The target is an immunoglobulin V-set domain-containing protein from a percomorph fish, and the sequence here may cover only part of the full protein.

Target sequence: MKTPGVFFSCAILRLFYLAGSLQLTCDKAGITAHIGGEFVLACNYDTNRFRFSKKYWCRGDSSRTCEILADSERIHKTGRSIIVDAGRRGLYVKVTNLQFDDTGAYWVGIDKVYADIMTSVSVVITEGKTTFFLMISLERVHQLVCYHIIPNIYVLH

The site spanned several target loops and strands. Its main features were the stretch from N48 to K54, a loop bearing E73 and I75, strand residues from V84 to K94, and a loop from D111 to Y114. The binder was a helical minibinder of 66 residues.

Starting binder: DEIMEKMLKLYLKLDQDLEMKEIFEDIMKNGASEEEKEKIYKEMLKRIPRSKRQDEIEKNPEKFLQ

Backbone model:
Amino acid sequence: MKTPGVFFSCAILRLFYLAGSLQLTCDKAGITAHIGGEFVLACNYDTNRFRFSKKYWCRGDSSRTCEILADSERIHKTGRSIIVDAGRRGLYVKVTNLQFDDTGAYWVGIDKVYADIMTSVSVVITEGKTTFFLMISLERVHQLVCYHIIPNIYVLH
Amino acid sequence: DEIMEKMLKLYLKLDQDLEMKEIFEDIMKNGASEEEKEKIYKEMLKRIPRSKRQDEIEKNPEKFLQ
């Protein structure tokens, strides 16, 4: 049956086209991580256009008023957040020593001469491994049993 | 004009910056206010040290994610 496969391929191509037209995409729109842990968010952008633009990581419900927590001009971490612009190799946000209060709305942005390009990221901080083990041992059969708990990044397969 | 000559010199140093190339070419073709030219010139100045630092970061990005 080629129709379902073709439909998925077209939807995937349209998604890539929309991401390309936004010119900034991240590997996750939502991150779940545990208290005391850390995460790394990987993003890509149009490096031919924005290689030398400032990139930033900010927090707030509105992209217009978010608080800048890290930017690519500061190559050394001054708080718990850092953003590293490796060009074609990726744009990376790392946040360490996660707190429950870190739960909220965030943005990765590219500072343009005119209107900025921004993409939203939702972050949820949880209790962590103990709760995860309880859920696995109670109900989850084979599909979740082989997961490795990665500090800072919550991954379900 | 003098600011345009300054901008051209910086533009040539920013050879992998398509955003800035398109903006500068638009200014050359259609003109811009002196205020807008000054804004663009200041942004070009900020991008010069970024371009040099960018090469260093791209060589070994894991060093900066410590």
């Amino acid at each position: 049956m080629k129709t379902p496969g073709v439909f998925f391929s077209c939807a995937i191509l349209r998604l890539f086209y929309l991401a390309g037209s936004l010119q900034l995409t991240c590997d996750k729109a939502g991150i779940t991580a545990h208290i005391g842990g850390e995460f790394v968010l990987a993003c890509n952008y149009d490096t031919n256009r924005f290689r030398f633009s400032k990139k930033y990581w900010c927090r707030g419900d509105s992209s217009r008023t978010c608080e800048i927590l890290a930017d690519s001009e500061r190559i050394h971490k001054t708080g718990r957040s850092i953003i590293v612009d490796a060009g074609r190799r990726g744009l990376y946000v790392k946040v360490t020593n996660l707190q429950f209060d870190d739960t909220g709305a965030y943005w990765v942005g590219i500072d343009k001469v005119y209107a900025d390009i921004m993409t939203s990221v939702s972050v949820v901080i949880t209790e962590g491994k103990t709760t995860f083990f309880l859920m696995i041992s109670l109900e989850r059969v084979h599909q979740l049993v082989c997961y490795h708990i990665i500090p800072n990044i919550y991954v379900l397969h | 004009d003098e600011i345009m000559e300054k901008m051209l010199k910086l533009y040539l140093k920013l050879d992998q910056d398509l955003e800035m190339k398109e903006i500068f070419e638009d200014i050359m073709k259609n003109g811009a206010s002196e205020e807008e030219k000054e804004k663009i010139y200041k942004e070009m100045l900020k991008r010069i040290p970024r371009s040099k630092r960018q090469d260093e970061i791209e060589k070994n990005p894991e060093k900066f994610l410590q």

All structures and outcomes below are model predictions, so experiments might show something different. Each step edited the best design so far, which I call the template. Edits always refer to the binder, and target residues are marked as such.

## Step 1: D15P and Q16M

Both edits fell in the loop before helix 2. D15 had no steady contact with the target, while Q16 hydrogen-bonded to target R51. The binder with D15P and Q16M was predicted to outbind the starting design and became the template. P15 rested against target F52, M16 only grazed it, and D17 gained a hydrogen bond to its backbone and a contact with target R49. Proline may have shaped the loop around the aromatic ring, though neither edit was tested alone.

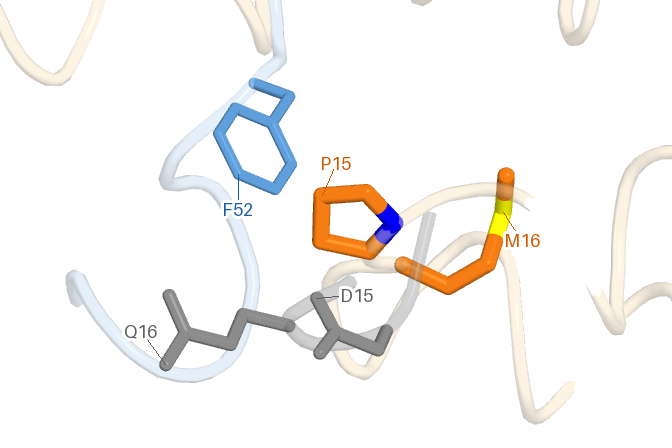
D15P and Q16M near target F52, with the old binder laid onto the new pose, old side chains in gray, new ones in orange and target residues in blue. Each close-up shows one of several predicted models, with close polar atoms joined by dashes; the description keeps to bonds found in a majority of the models.

## Step 2: R50L

In helix 3, R50 hydrogen-bonded to the backbone of target F52, touched target K54 and formed a salt bridge with target E73. Relative to the template, R50L gave a better predicted binder, and it was kept. Leucine lay against all three residues, while K46 gained a salt bridge to target D111 and R53 a hydrogen bond to the backbone of target E73. Nonpolar packing could apparently stand in for arginine's polar bonds here.

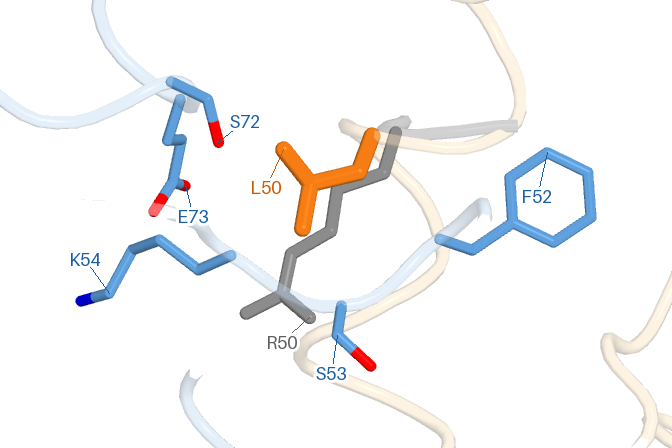
R50L beside target F52, K54 and E73.

## Step 3: Q54M

Q54, in helix 3, sat against target R51 and F52 and hydrogen-bonded to the backbone of target D85. Given Q54M, predicted binding dropped sharply, and the edit was discarded. Methionine kept both packing partners and also lay against target D85, A86 and G87, but it cannot donate a hydrogen bond. The extra packing probably did not pay for leaving a backbone group without its partner.

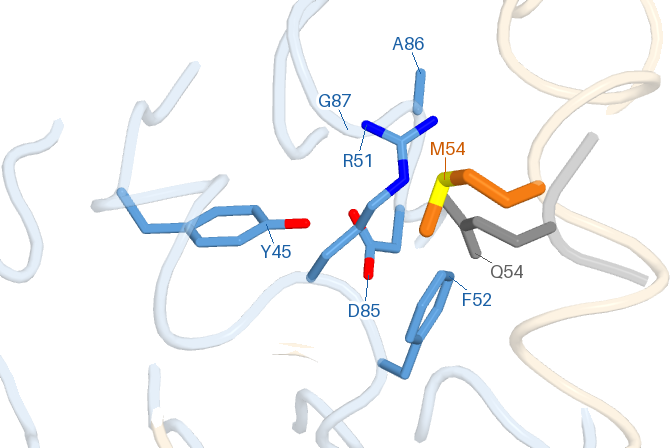
Q54M among target R51, F52, D85, A86 and G87.

## Step 4: E36N, R53E and P61K

In helix 3, E36 hydrogen-bonded to target Y114, and R53 touched target I75 and bonded to the backbone of target E73. P61, in the C-terminal loop, lay against target A86 and R89. Introduced together, the edits were a large setback for predicted binding and were dropped. No reliable pose emerged, so contacts cannot explain the result. Repulsion is plausible, since E53 would sit near target E73 and K61 near target R89.

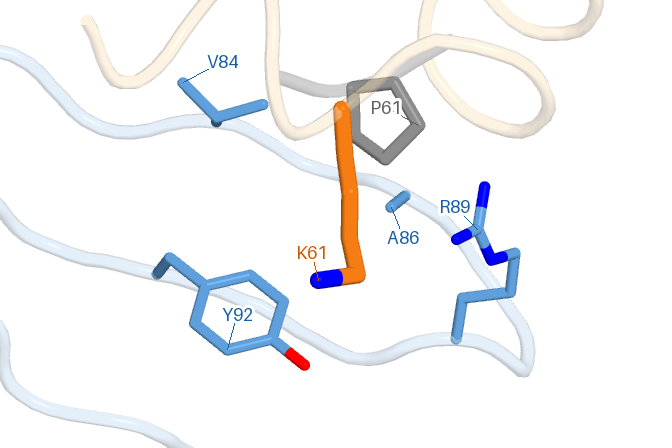
P61K with target V84, A86, R89 and Y92.

## Step 5: E19T, E22P and D55P

E19, in helix 2, hydrogen-bonded to the backbones of target R49 and V113 and touched target F50 and K112. E22 and D55 formed salt bridges with target R49 and R51, respectively. The three edits were expected to leave the binder holding on far less tightly, so the template stayed. T19 reached only target F50, both salt bridges vanished, and D17 let go of target F52. Removing acids from a basic surface and putting prolines into helices could both have hurt.

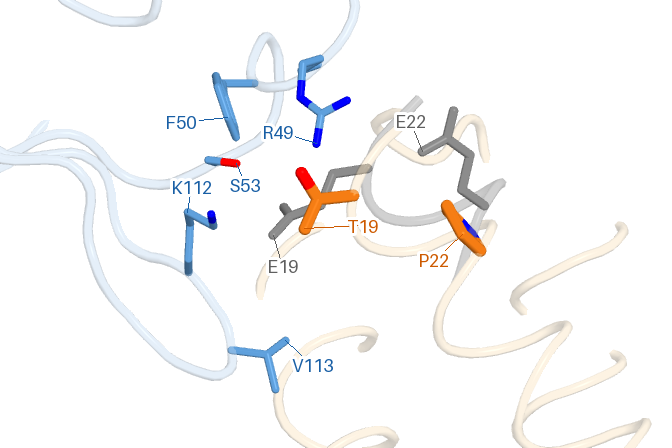
E19T and E22P near target R49, F50, K112 and V113.

## Step 6: E62A

E62, in the C-terminal loop, formed a salt bridge with target R89. The binder with E62A roughly matched the template in predicted binding and was not adopted. Alanine made no lasting contact, which suggests the bridge was worth little, as is common for charge pairs exposed to water.

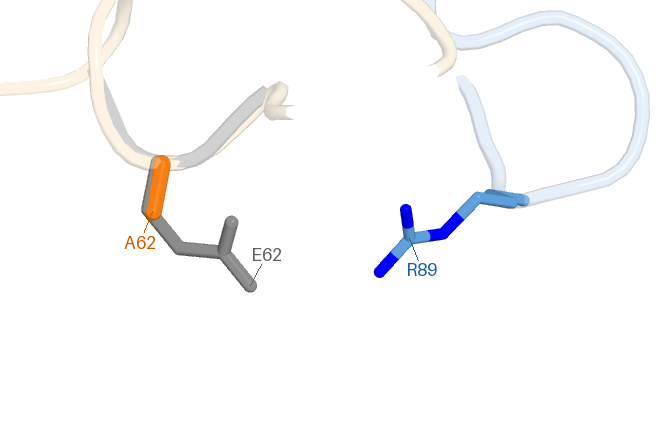
E62A next to target R89.

## Step 7: L14E and L50R

Loop residue L14 had no stable target contact, and L50 lay against target F52, K54 and E73. Relative to the template, L14E with L50R made an about equivalent binder in the prediction, and neither was kept. E14 found no partner. Arginine recovered its earlier hydrogen bond and salt bridge, while K46 lost its bridge to target D111. Set beside step 2, this suggests that leucine's advantage was modest or that L14E offset its loss.

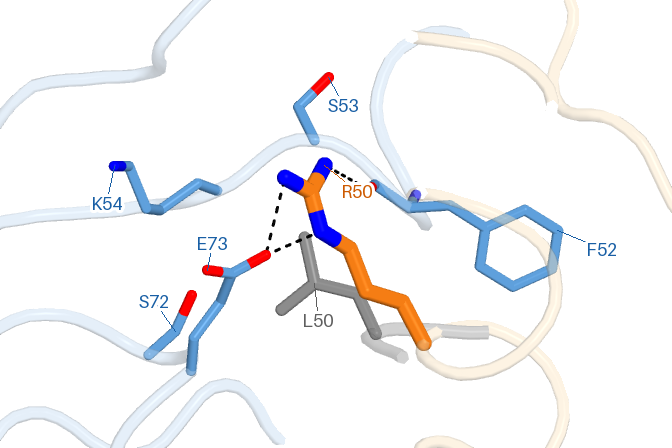
L50R beside target F52, K54 and E73.

## Step 8: I57V and E58H

Late in helix 3, I57 only brushed the target. E58 formed a salt bridge with target R51, touched target A86 and G87, and bonded through its backbone to target R89. With both edits, computed binding fell steeply, and the template stood. V57 touched target A86, while H58 contacted only target R89. Losing the charge pair seems the likeliest cause, although the edits were not separated.

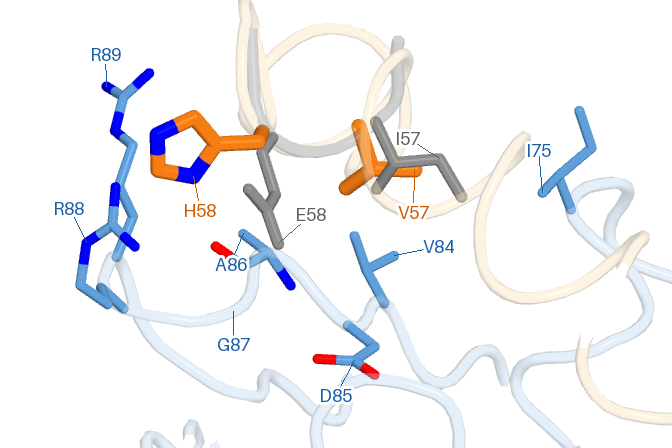
I57V and E58H near target I75, V84, A86, G87 and R89.

## Step 9: R53M and L65Q

R53 contacted target E73 and I75. Near the C terminus, L65 nestled against target V84 and Y92, its backbone bonded to target K94. This pair of edits was a major setback for modelled binding and was not kept. The variant could not be placed with confidence. Glutamine may suit that hydrophobic patch poorly, but the loss of arginine could matter just as much.

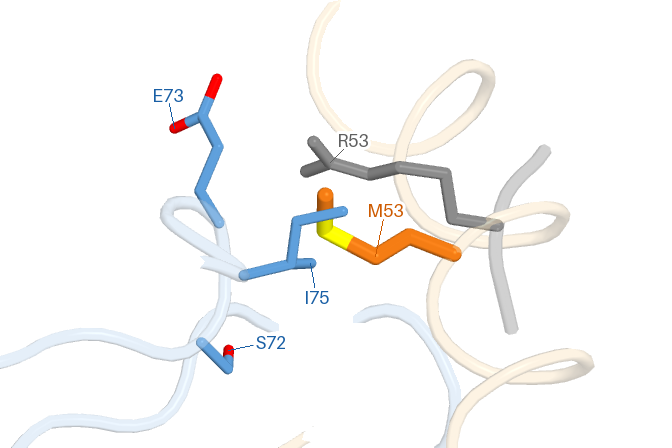
R53M near target S72, E73 and I75, with the variant laid onto the earlier design's pose.

## Step 10: L50R and Q54M

L50 and Q54 both touched target F52 from helix 3, and Q54 also bonded to the backbone of target D85. Together, L50R and Q54M were predicted to leave the binder binding less tightly, and they were discarded. R50 regained its polar bonds, but M54 again lacked the bond to target D85, probably the same problem as in step 3. The loss was milder this time, so arginine may have partly compensated.

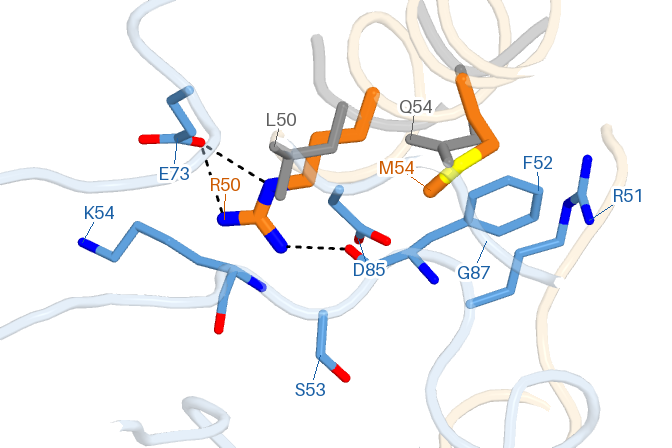
L50R and Q54M among target R51, F52, E73 and D85.

## Step 11: P61V

P61 sat just past helix 3, against target A86 and R89. The binder with P61V underperformed the template by a wide predicted margin, so proline stayed. Valine touched target V84 and A86, but Q54 lost its bond to target D85, and the distant D17 and I23 lost packing with target F52 and Y114, respectively. Proline's rigid ring may help seat the whole binder.

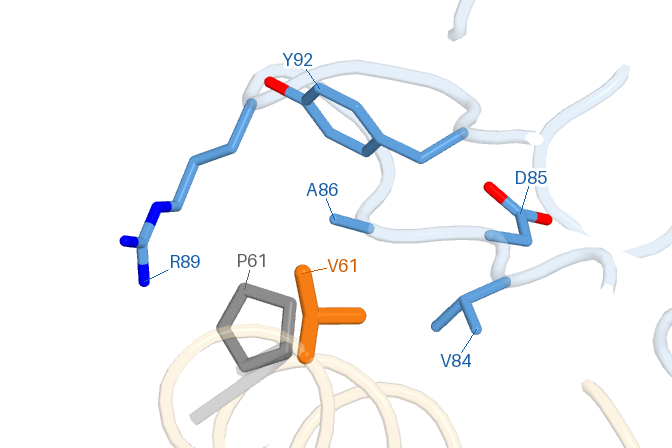
P61V against target V84, A86, R89 and Y92.

## Step 12: I40L and R47M

In helix 3, I40 lightly touched target V113 and Y114, while R47 lay against target F52 and hydrogen-bonded to the backbone of target D111. Relative to the template, these edits made a far poorer predicted binder and were dropped. There was no trustworthy pose to inspect. Methionine cannot replace arginine's hydrogen bonding, which is one possible cause, but I40L may also have contributed.

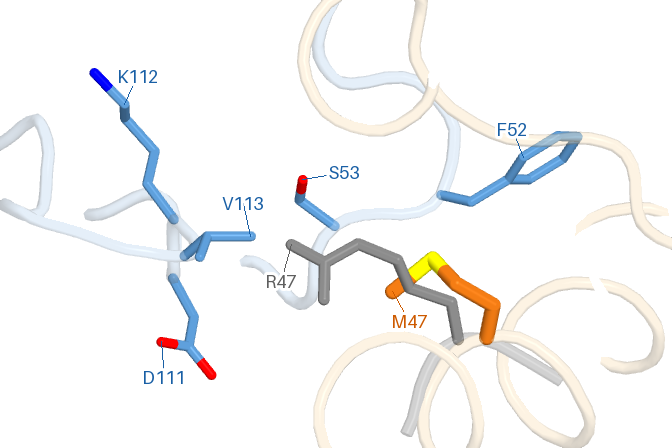
R47M near target F52, S53 and D111, with the variant laid onto the earlier design's pose.

## Step 13: L50R, Q54F and P61A

L50 and Q54 flanked target F52, Q54 held the backbone of target D85, and P61 touched target A86 and R89. Given all three edits, predicted binding dropped heavily, and the template was unchanged. R50 had no steady partner, F54 touched only target F52, and A61 only target A86. R53 also lost its contacts, while F64 and L65 found new ones. The binder seems to have shifted, perhaps because of the bulky phenylalanine or the missing proline.

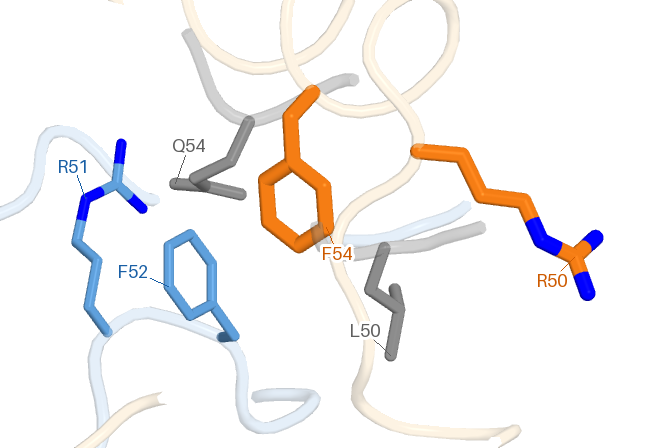
L50R and Q54F near target R51 and F52, with the old binder laid onto the new pose.

## Step 14: R47K, P49K and Q54K

Along helix 3, R47 contacted target F52 and D111, P49 grazed target E73, and Q54 contacted target R51, F52 and D85. Introduced together, the three lysines were an improvement for predicted binding, and this variant became the template.

K47 stayed against target F52 and hydrogen-bonded to target S53, while K49 formed a salt bridge with target E73. Binder K54 bonded to the backbones of target R51 and D85 and paired with the latter's charge, despite sitting near the positive target K55. Unlike methionine or phenylalanine, lysine preserved a hydrogen-bond donor at position 54, which probably helped. Removing a helical proline may have helped too, and no single edit can take the credit.

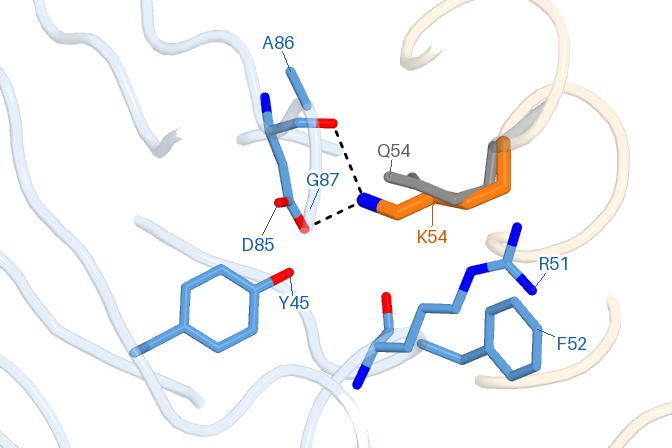
Q54K among target Y45, R51, F52 and D85.

## Step 15: D17Y, E62V and F64Y

All three positions were in loops. D17 touched target R49 and F52 and bonded to the latter's backbone, E62 paired with target R89, and F64 lay on target I75 and V84. The edits were expected to leave binding much weaker and were not kept. Y17 retained only packing with target F52, V62 lost the bridge, and Y64 lost target I75. E19 also came away from target R49. Since E62 was dispensable in step 6, the tyrosines are the likelier culprits.

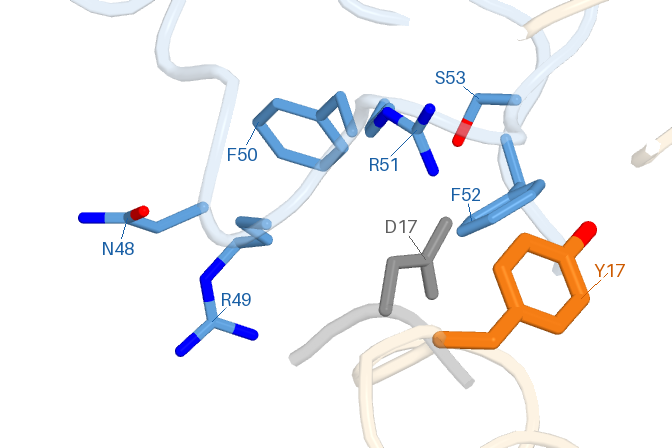
D17Y beside target R49, F50, R51 and F52.

## Step 16: M20L, R53G and E58K

M20, in helix 2, skimmed target V113. In helix 3, R53 touched target I75, and E58 paired with target R51 and contacted target A86, G87 and R89. The binder with these edits was predicted to fall far short of the template and was discarded. Its pose was too uncertain to read contacts from. K58 could have been repelled by target R51, and glycine could have loosened the helix.

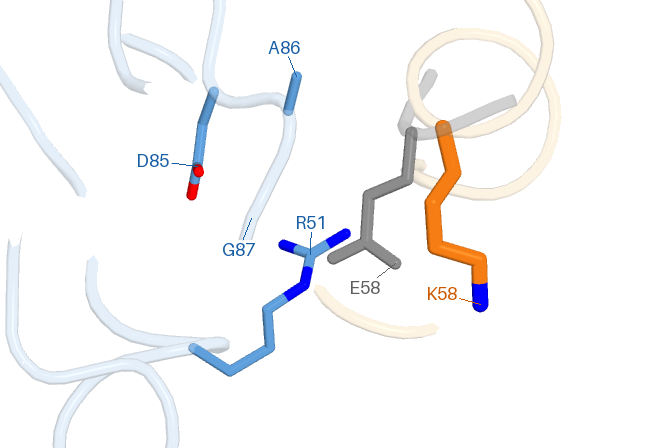
E58K with target R51, D85, A86 and G87.

## What this target wants from a binder

The best design came from step 14 and was predicted to bind far better than the start, with a confidently modelled interface. It carried D15P, Q16M, R47K, P49K, R50L and Q54K.

Final binder: DEIMEKMLKLYLKLPMDLEMKEIFEDIMKNGASEEEKEKIYKEMLKKIKLSKRKDEIEKNPEKFLQ

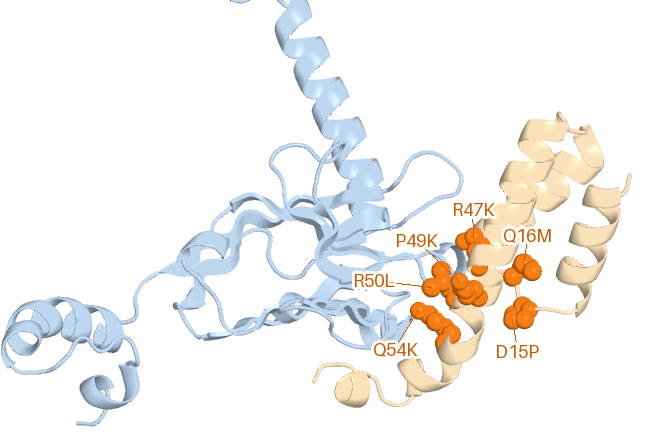
The final complex, with the target in pale blue, the binder in pale orange and side chains that differ from the start as orange spheres.

The predictions favored surrounding target F52, here with binder P15, D17, K47, L50, S51 and K54. Position 54 did best with a hydrogen-bond donor for the backbone of target D85, while position 50 accepted leucine or arginine, with some preference for leucine. Favored designs also matched local charges, setting binder E22, D55 and E58 against target R49 and R51, and binder K49 and K54 against target E73 and D85.

At one edge, binder E19, I23 and E36 held the target loop around V113 and Y114. At the other, a rigid P61 and hydrophobic F64 and L65 covered target I75, V84, A86 and Y92, while binder E62 was optional.

The clearest things to avoid were methionine at 54 and valine at 61, each costly alone. Combined edits also argued, less directly, against new prolines in the helices, removing the acids that face target R49 and R51, replacing binder D17 or R53, and making binder positions 64 and 65 more polar.